# Antibody Fv variants against the Glaciimonas molybdate transport system regulatory protein

Target: MIDSKSIRLRVMRGDVIAFGPGKAALLLAIAEHGSISAAARSLEMSYRRAWMLVEEMNVSFQQPLVATATGGANGGGARITELARTILTRYERMSLKAAQAVAQDMAYIETLMIAEDKAFFAE

Starting Fv, with heavy chain (HC) and light chain (LC) each numbered sequentially: VH: QVQLQESGGDLVKPGGSLRLSCAASGFSFDLIPMNWVRQAPGKGLEWLSSISGAGEYINYADSVKGRFTISRDNAKNSLYLQMNSLRAEDTAVYYCARLQRKNLFYYWIAYWGQGTLVTVSS VL: QSALTQPPSASGSPGQSVTISCTGTSSDVGRYNYISWYQQHPGKAPKLMIYEVSKRPSGVPDRFSGSKSGNTASLTVSGLQAEDEADYFCSSSNLFAVSVFGGGTKLTVL

Backbone model:
Amino acid sequence: MIDSKSIRLRVMRGDVIAFGPGKAALLLAIAEHGSISAAARSLEMSYRRAWMLVEEMNVSFQQPLVATATGGANGGGARITELARTILTRYERMSLKAAQAVAQDMAYIETLMIAEDKAFFAE
Amino acid sequence: QVQLQESGGDLVKPGGSLRLSCAASGFSFDLIPMNWVRQAPGKGLEWLSSISGAGEYINYADSVKGRFTISRDNAKNSLYLQMNSLRAEDTAVYYCARLQRKNLFYYWIAYWGQGTLVTVSS
Amino acid sequence: QSALTQPPSASGSPGQSVTISCTGTSSDVGRYNYISWYQQHPGKAPKLMIYEVSKRPSGVPDRFSGSKSGNTASLTVSGLQAEDEADYFCSSSNLFAVSVFGGGTKLTVL
């Protein structure tokens, strides 16, 4: 499940990944599906892994990125916060800008890579 | 629950202009890149334009570059296509298309509107 | 011209399997080697049948399957039914949401 022909940005805080592709994908999936469990299924990610990433995001920033409902007027579920939307917008901008800036070098590196099939992983 | 509704297709003369709209609902429109895709009668699908979620990265097919302008209004959950200098070969059904992504780098079109017909004829 | 090449037509009898090919170039700049497939009945919008080469969205029967070998992706329709008669398009999209389509294949159920 690895995309060998792309770059992936990680926002690092020391040795810890404060934000990156996995957390971005999960936020987008939560925004789409309205629950952590449905988001996890859409990403083929375990619920435990998804829950762990939500916890990490919610303690890593000045405000929570994911809000959960405990059974109110809207019922149970999850949604992303305005801070999460701001971070996602900035992260998309960073990612597209970086991809454009390195496109020529990336194209050259791609000519040196093996075919995409199952080359990275044995069965 | 995802809905995409195109409007604005009409009969216009060559050289004319037309503005298409697409009303989006049921998803976080501002987080999702969008496409316009057209299909001439009896022909295949032709990608025309793409726009990033924030609207900062825009691409056009060579066939429409300089004549068509994609835009979005995220406050109104709306996508637009301004078409100028229309030609007979622009006659087609125009689709609003919502991308789905696994992450910020992998996309496919997951949802299509029903299309709006543009006819360019004297 | 399309960067993805499909045969213009394919046919099969009810109950049989039909495979539709989609061949790209190895030098598609800025594109990932992931293919999606769309079914289109006359007068209707396209419908997503396969994404990420081989995955089915919810509600698509498992008789639709996808695969890839080299620069060729394949859509296989097994247990062919009359309702499968439609146009089929392959597609790929890059990180800027630029999409490319194959020319389409008309599948006829005999």

All structures and binding outcomes here are computed rather than measured.

## 1. Three light-chain aromatics

Binding-wise, the LC Tyr32Asn + LC Tyr34His + LC Phe96Leu variant is predicted to be impaired relative to the start. LC Phe96 originally rests against target Leu96, Ala99 and Gln100, while both tyrosines graze the target's N-terminus. The variant has no reliable pose, so lost aromatic surface is only a possible explanation.

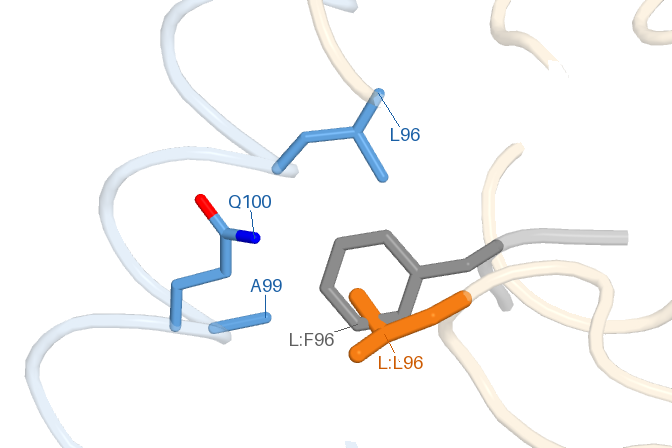
LC Phe96Leu beside target Leu96, Ala99 and Gln100, with the old side chain gray, the new one orange and target residues blue. Dashes in these pictures mark polar contacts in a single prediction; the discussion ignores those that don't recur across predictions.

## 2. HC 102 and LC 32

Consider HC Lys102Arg + LC Tyr32Phe, which leaves predicted binding about level. Where lysine makes only glancing contact, HC Arg102 hydrogen-bonds to the target Leu43 backbone and pairs with Glu44. LC Phe32 meets target Ile2. However, the pose moves and HC Arg101 loses its salt bridge to target Glu92, perhaps cancelling the gains.

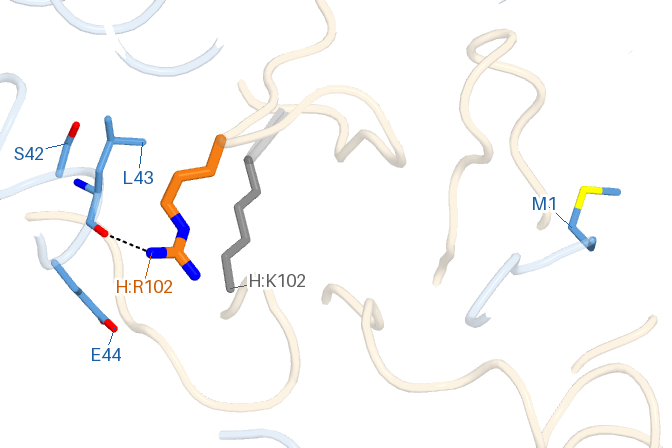
HC Lys102Arg near target Leu43 and Glu44.

## 3. HC 28, 31 and 52

With HC Ser28Trp + HC Leu31Tyr + HC Ser52Leu, predicted affinity goes down. In the starting design, HC Ser28 hydrogen-bonds to target Arg85, HC Leu31 lies against target Leu28 and Leu88, and HC Ser52 makes little contact. Three larger side chains may crowd this surface, but no dependable pose emerges to show it.

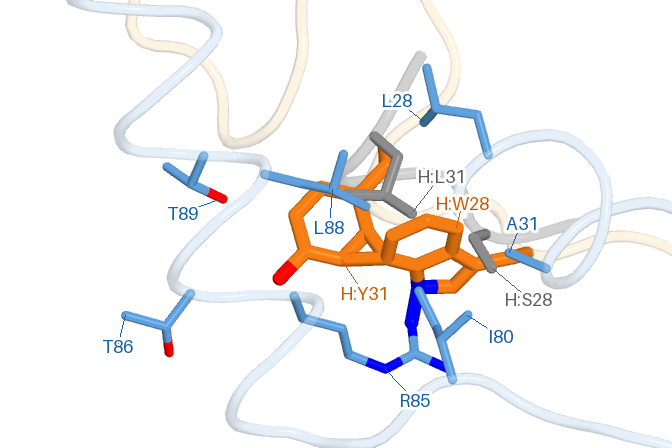
HC Leu31Tyr + HC Ser28Trp around target Leu28, Arg85 and Leu88.

## 4. HC 57, HC 106 and LC 95

In predicted binding, the HC Tyr57Arg + HC Tyr106Phe + LC Leu95Ile variant is impaired. HC Arg57 keeps contact with target Leu96 and hydrogen-bonds to Gln100, but lacks tyrosine's ring and its bond to the Lys97 backbone. A positive charge may also sit poorly near target Arg93 and Lys97. HC Phe106 leaves target Asp3, LC Ile95 gains Lys5 and Leu96, and HC Leu31 slides from its two leucine partners to target Arg85.

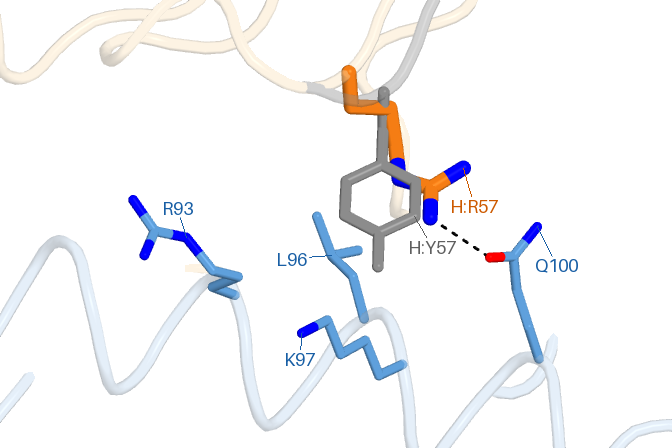
HC Tyr57Arg beside target Arg93, Leu96, Lys97 and Gln100.

## 5. HC 53 and 98

Consider HC Gly53Arg + HC Arg98Tyr, which worsens predicted binding. Tyrosine cannot replace the salt bridge from HC Arg98 to target Glu32, and arginine adds bulk and charge where glycine just brushes target Glu92. Either could matter, and the resulting pose is too uncertain to separate them.

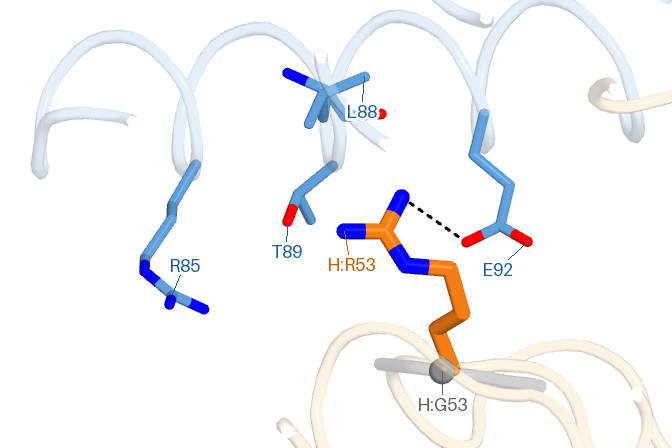
HC Gly53Arg near target Arg85, Thr89 and Glu92.

## 6. HC 31, HC 105 and LC 34

For HC Leu31Lys + HC Phe105Pro + LC Tyr34Phe, predicted affinity falls sharply, and no trustworthy pose remains. Lysine puts a charge at the position facing target Leu28 and Leu88. Proline removes the ring that meets target Arg8 and may distort CDR-H3. LC Tyr34 has only a marginal contact with target Ile2 to lose.

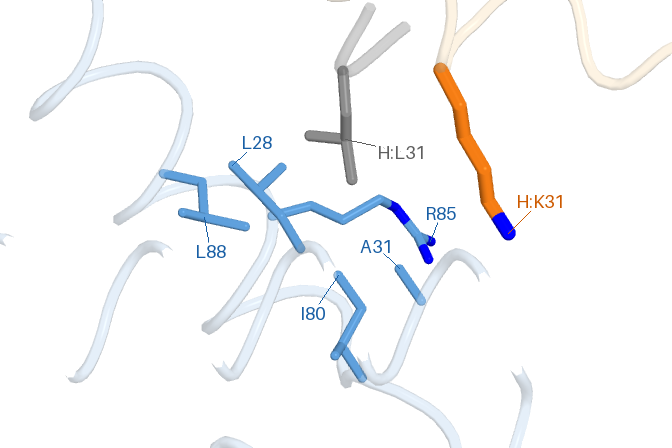
HC Leu31Lys near target Leu28, Arg85 and Leu88.

## 7. HC 32 and 57

The HC Ile32Ser + HC Tyr57Phe variant shows improved predicted binding. HC Phe57 gives up the hydrogen bond to the target Lys97 backbone but lies against Leu96, Lys97 and Gln100, suggesting that the ring matters more than the hydroxyl. Neither residue at HC 32 holds a steady target contact. The pose adjusts, and HC Gln100 gains a hydrogen bond to target Glu32. The two changes share the credit and carry forward as the best design so far.

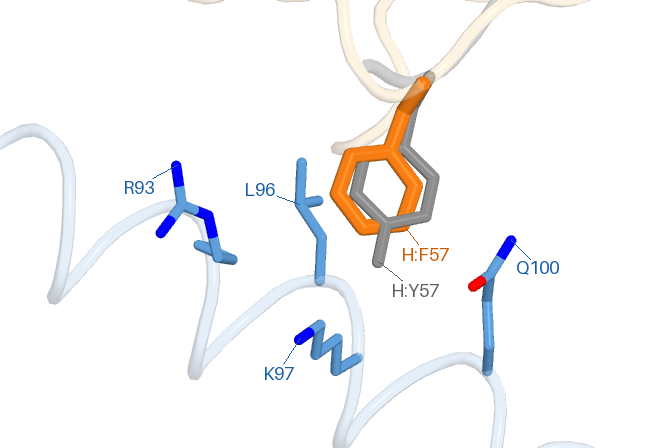
HC Tyr57Phe against target Leu96, Lys97 and Gln100.

## 8. HC 31 and LC 32

Consider HC Leu31Tyr + LC Tyr32Leu, which makes predicted binding much worse than in the best design so far. It replaces both the leucine facing target Leu28 and Leu88 and a ring now resting on target Ser4 and Lys5. No reliable pose results. Crowding at HC 31 is plausible, though the LC change may contribute.

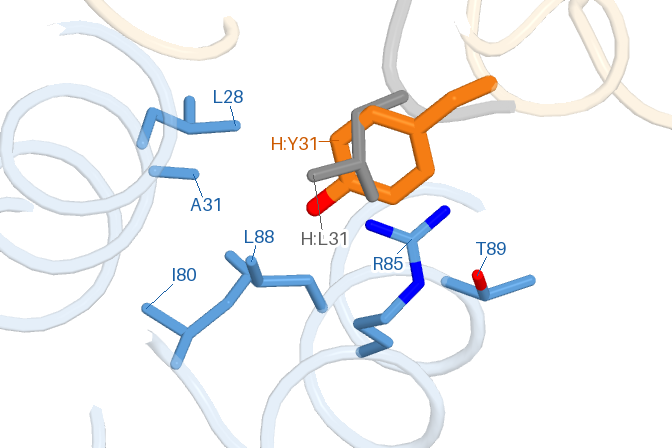
HC Leu31Tyr near target Leu28 and Leu88.

## 9. HC 100 and LC 96

With HC Gln100Gly + LC Phe96Gly, predicted affinity drops. The HC hydrogen bond to target Glu32 disappears, as does the LC ring's contact with target Leu96, Ala99 and Gln100. Neither glycine holds on to the target and the pose moves, suggesting that at least one of these side chains helps anchor it.

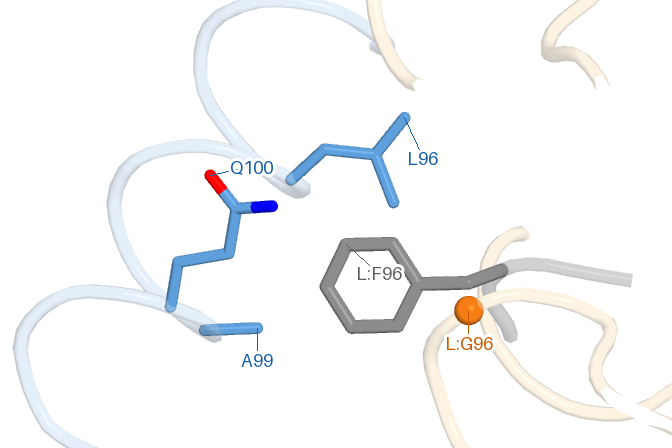
LC Phe96Gly opposite target Leu96, Ala99 and Gln100.

## 10. HC 52

Binding-wise, the HC Ser52Phe variant is predicted to be improved. Serine scarcely reaches target Leu96, whereas phenylalanine covers both Leu96 and Glu92. The ring probably fills unused space along this helix, outweighing the contact HC Leu31 loses with target Leu28. This single change joins the best design so far.

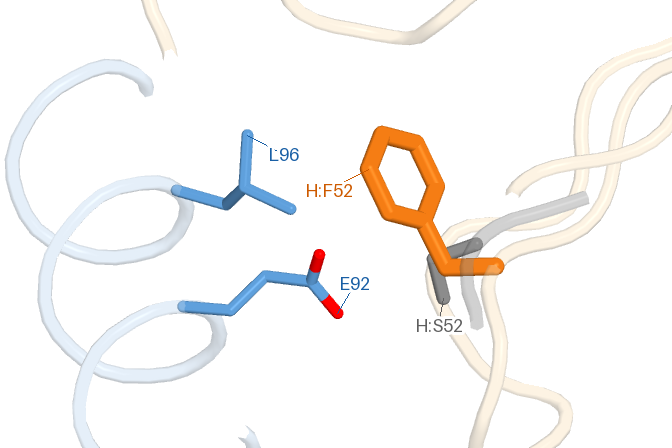
HC Ser52Phe against target Glu92 and Leu96.

## 11. HC 52, 57 and 98

Consider HC Phe52Tyr + HC Phe57Ile + HC Arg98Gln, which greatly worsens predicted binding. HC Tyr52 keeps target Glu92 but loses Leu96. HC Ile57 retains only target Leu96, giving up Arg93, Lys97 and Gln100. Neutral HC Gln98 loses the salt bridge to target Glu32. New contacts elsewhere in the altered pose apparently cannot offset these losses.

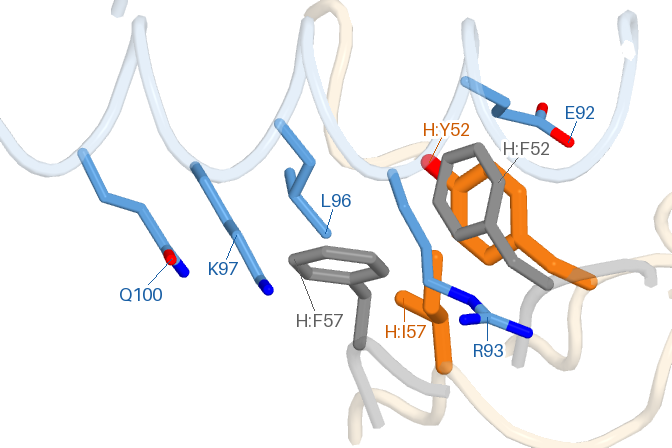
HC Phe57Ile + HC Phe52Tyr along target Glu92, Arg93, Leu96, Lys97 and Gln100.

## 12. HC 106

For HC Tyr106Arg, predicted affinity stays about flat. The tyrosine only skims target Arg8, and arginine finds no steady partner, so little seems to be at stake here. The pose moves and HC Leu104 picks up target Glu92, but the change is not kept.

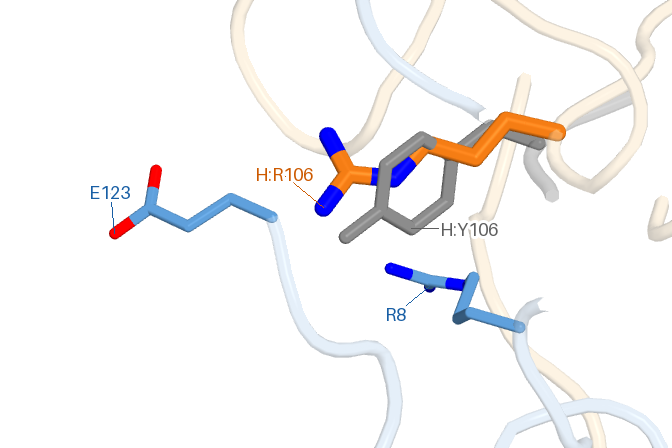
HC Tyr106Arg near target Arg8 and Glu123.

## 13. HC 52

The HC Phe52Pro variant is predicted to have impaired binding. Proline still meets target Leu96 but misses Glu92. In the shifted pose, HC Phe57 loses target Arg93, while HC Leu31 regains target Leu28. This supports a need for phenylalanine's reach, although proline may also alter the loop backbone.

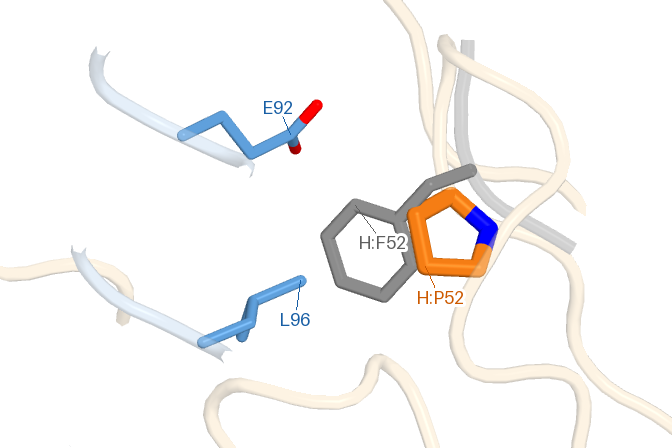
HC Phe52Pro beside target Glu92 and Leu96.

## 14. HC 31 and LC 92

Consider HC Leu31Phe + LC Ser92Asp, which worsens predicted binding substantially. HC Phe31 reaches target Leu28 as well as Leu88, while LC Asp92 loses serine's faint contact with target Ile2. The binder repositions, breaking the HC Asp30 salt bridge to target Arg85 and the bonds from HC Arg98 and HC Gln100 to target Glu32. The extra hydrophobic contact seems a poor trade for these polar anchors, though either change could cause the shift.

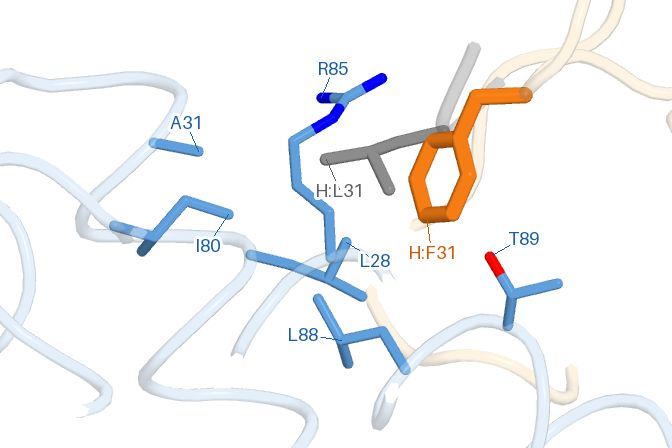
HC Leu31Phe among target Leu28, Arg85 and Leu88.

## 15. LC 34

With LC Tyr34Met, predicted affinity holds roughly steady. Neither side chain engages the target consistently in this pose, which probably explains the tolerance. HC Leu104 gains contact with target Glu92 without evident benefit, and the tyrosine stays.

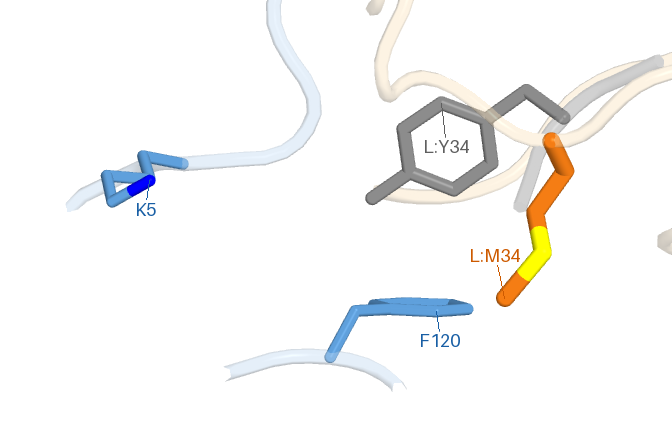
LC Tyr34Met near target Lys5 and Phe120.

## 16. LC 95

Binding-wise, the LC Leu95Tyr variant is predicted to be essentially unchanged. Leucine meets only target Leu96, while tyrosine adds Asp3, Ser95 and Ala99 and hydrogen-bonds to the Ser95 backbone. These contacts do not explain the flat result, and the best design so far stands.

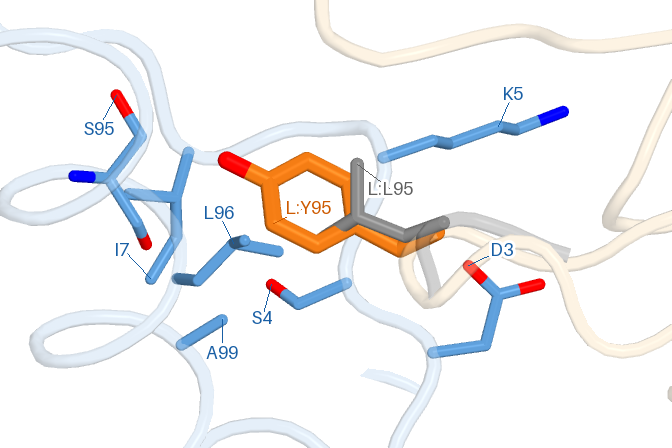
LC Leu95Tyr beside target Asp3, Ser95, Leu96 and Ala99.

## 17. HC 53, HC 56 and LC 95

Consider HC Gly53Leu + HC Glu56Asp + LC Leu95Tyr, which improves predicted binding. Where glycine hardly makes contact, HC Leu53 settles against target Thr89 and Glu92, and its backbone hydrogen-bonds to Glu92. The shorter HC Asp56 keeps the salt bridge to target Arg93 and nestles against it, while HC Phe57 loses that contact. LC Tyr95 covers target Leu96 and Ala99. The pose also shifts, bringing LC Leu4 onto target Phe120 and Phe121. Since LC Leu95Tyr alone is neutral, the gain probably depends on one or both HC changes. All three are kept.

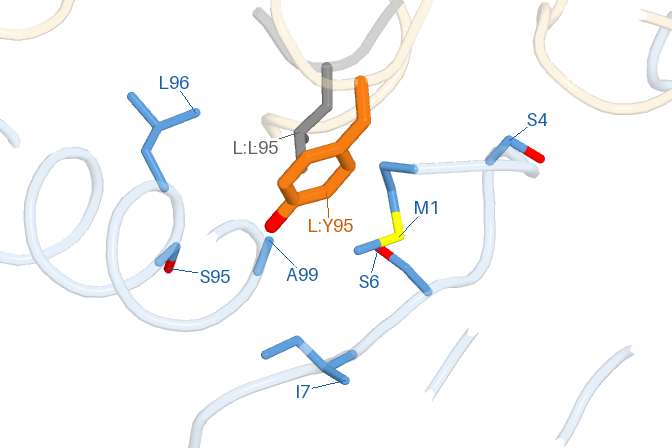
LC Leu95Tyr near target Ser95, Leu96 and Ala99.

## The resulting design and what the predictions favor

The best design overall carries HC Ile32Ser + HC Ser52Phe + HC Gly53Leu + HC Glu56Asp + HC Tyr57Phe + LC Leu95Tyr. It has a confidently modelled interface and far better predicted binding than the start.

Final Fv: VH: QVQLQESGGDLVKPGGSLRLSCAASGFSFDLSPMNWVRQAPGKGLEWLSSIFLAGDFINYADSVKGRFTISRDNAKNSLYLQMNSLRAEDTAVYYCARLQRKNLFYYWIAYWGQGTLVTVSS VL: QSALTQPPSASGSPGQSVTISCTGTSSDVGRYNYISWYQQHPGKAPKLMIYEVSKRPSGVPDRFSGSKSGNTASLTVSGLQAEDEADYFCSSSNYFAVSVFGGGTKLTVL

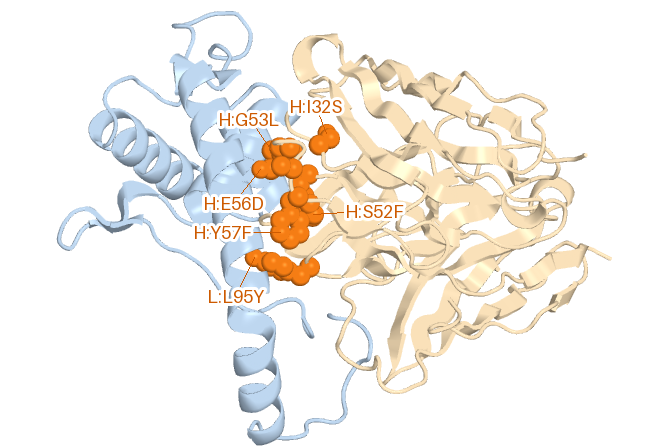
The final complex, with the target pale blue, the binder pale orange and side chains that differ from the start as orange spheres.

The predictions favor hydrophobic coverage of the target helix from Thr89 to Gln100, centered on Leu96. Phenylalanine at HC 52 has the clearest support, improving predicted binding on its own. Leucine at HC 53, phenylalanine at HC 57 and LC 96, and tyrosine or leucine at LC 95 complete the patch.

Around it, the favored designs match the target's charges: HC Asp30 with target Arg85, an acid at HC 56 with target Arg93, HC Arg98 and HC Gln100 with target Glu32, and HC Arg101 with target Glu92. The final model also lays the light chain along target Lys118 to Glu123, but this terminal loop may be mobile and its contribution is not tested separately.

Leucine is the safest choice at HC 31, since every variant with an aromatic or lysine there fares worse, albeit always alongside other changes. The same caveat applies to removing HC Arg98 or the rings at HC 57 and LC 96. Proline at HC 52 is unfavorable by itself, while the single changes at HC 106 and LC 34 make little difference. Overall, the predictions favor filling space along the target's Leu96 helix while preserving the polar anchors around it.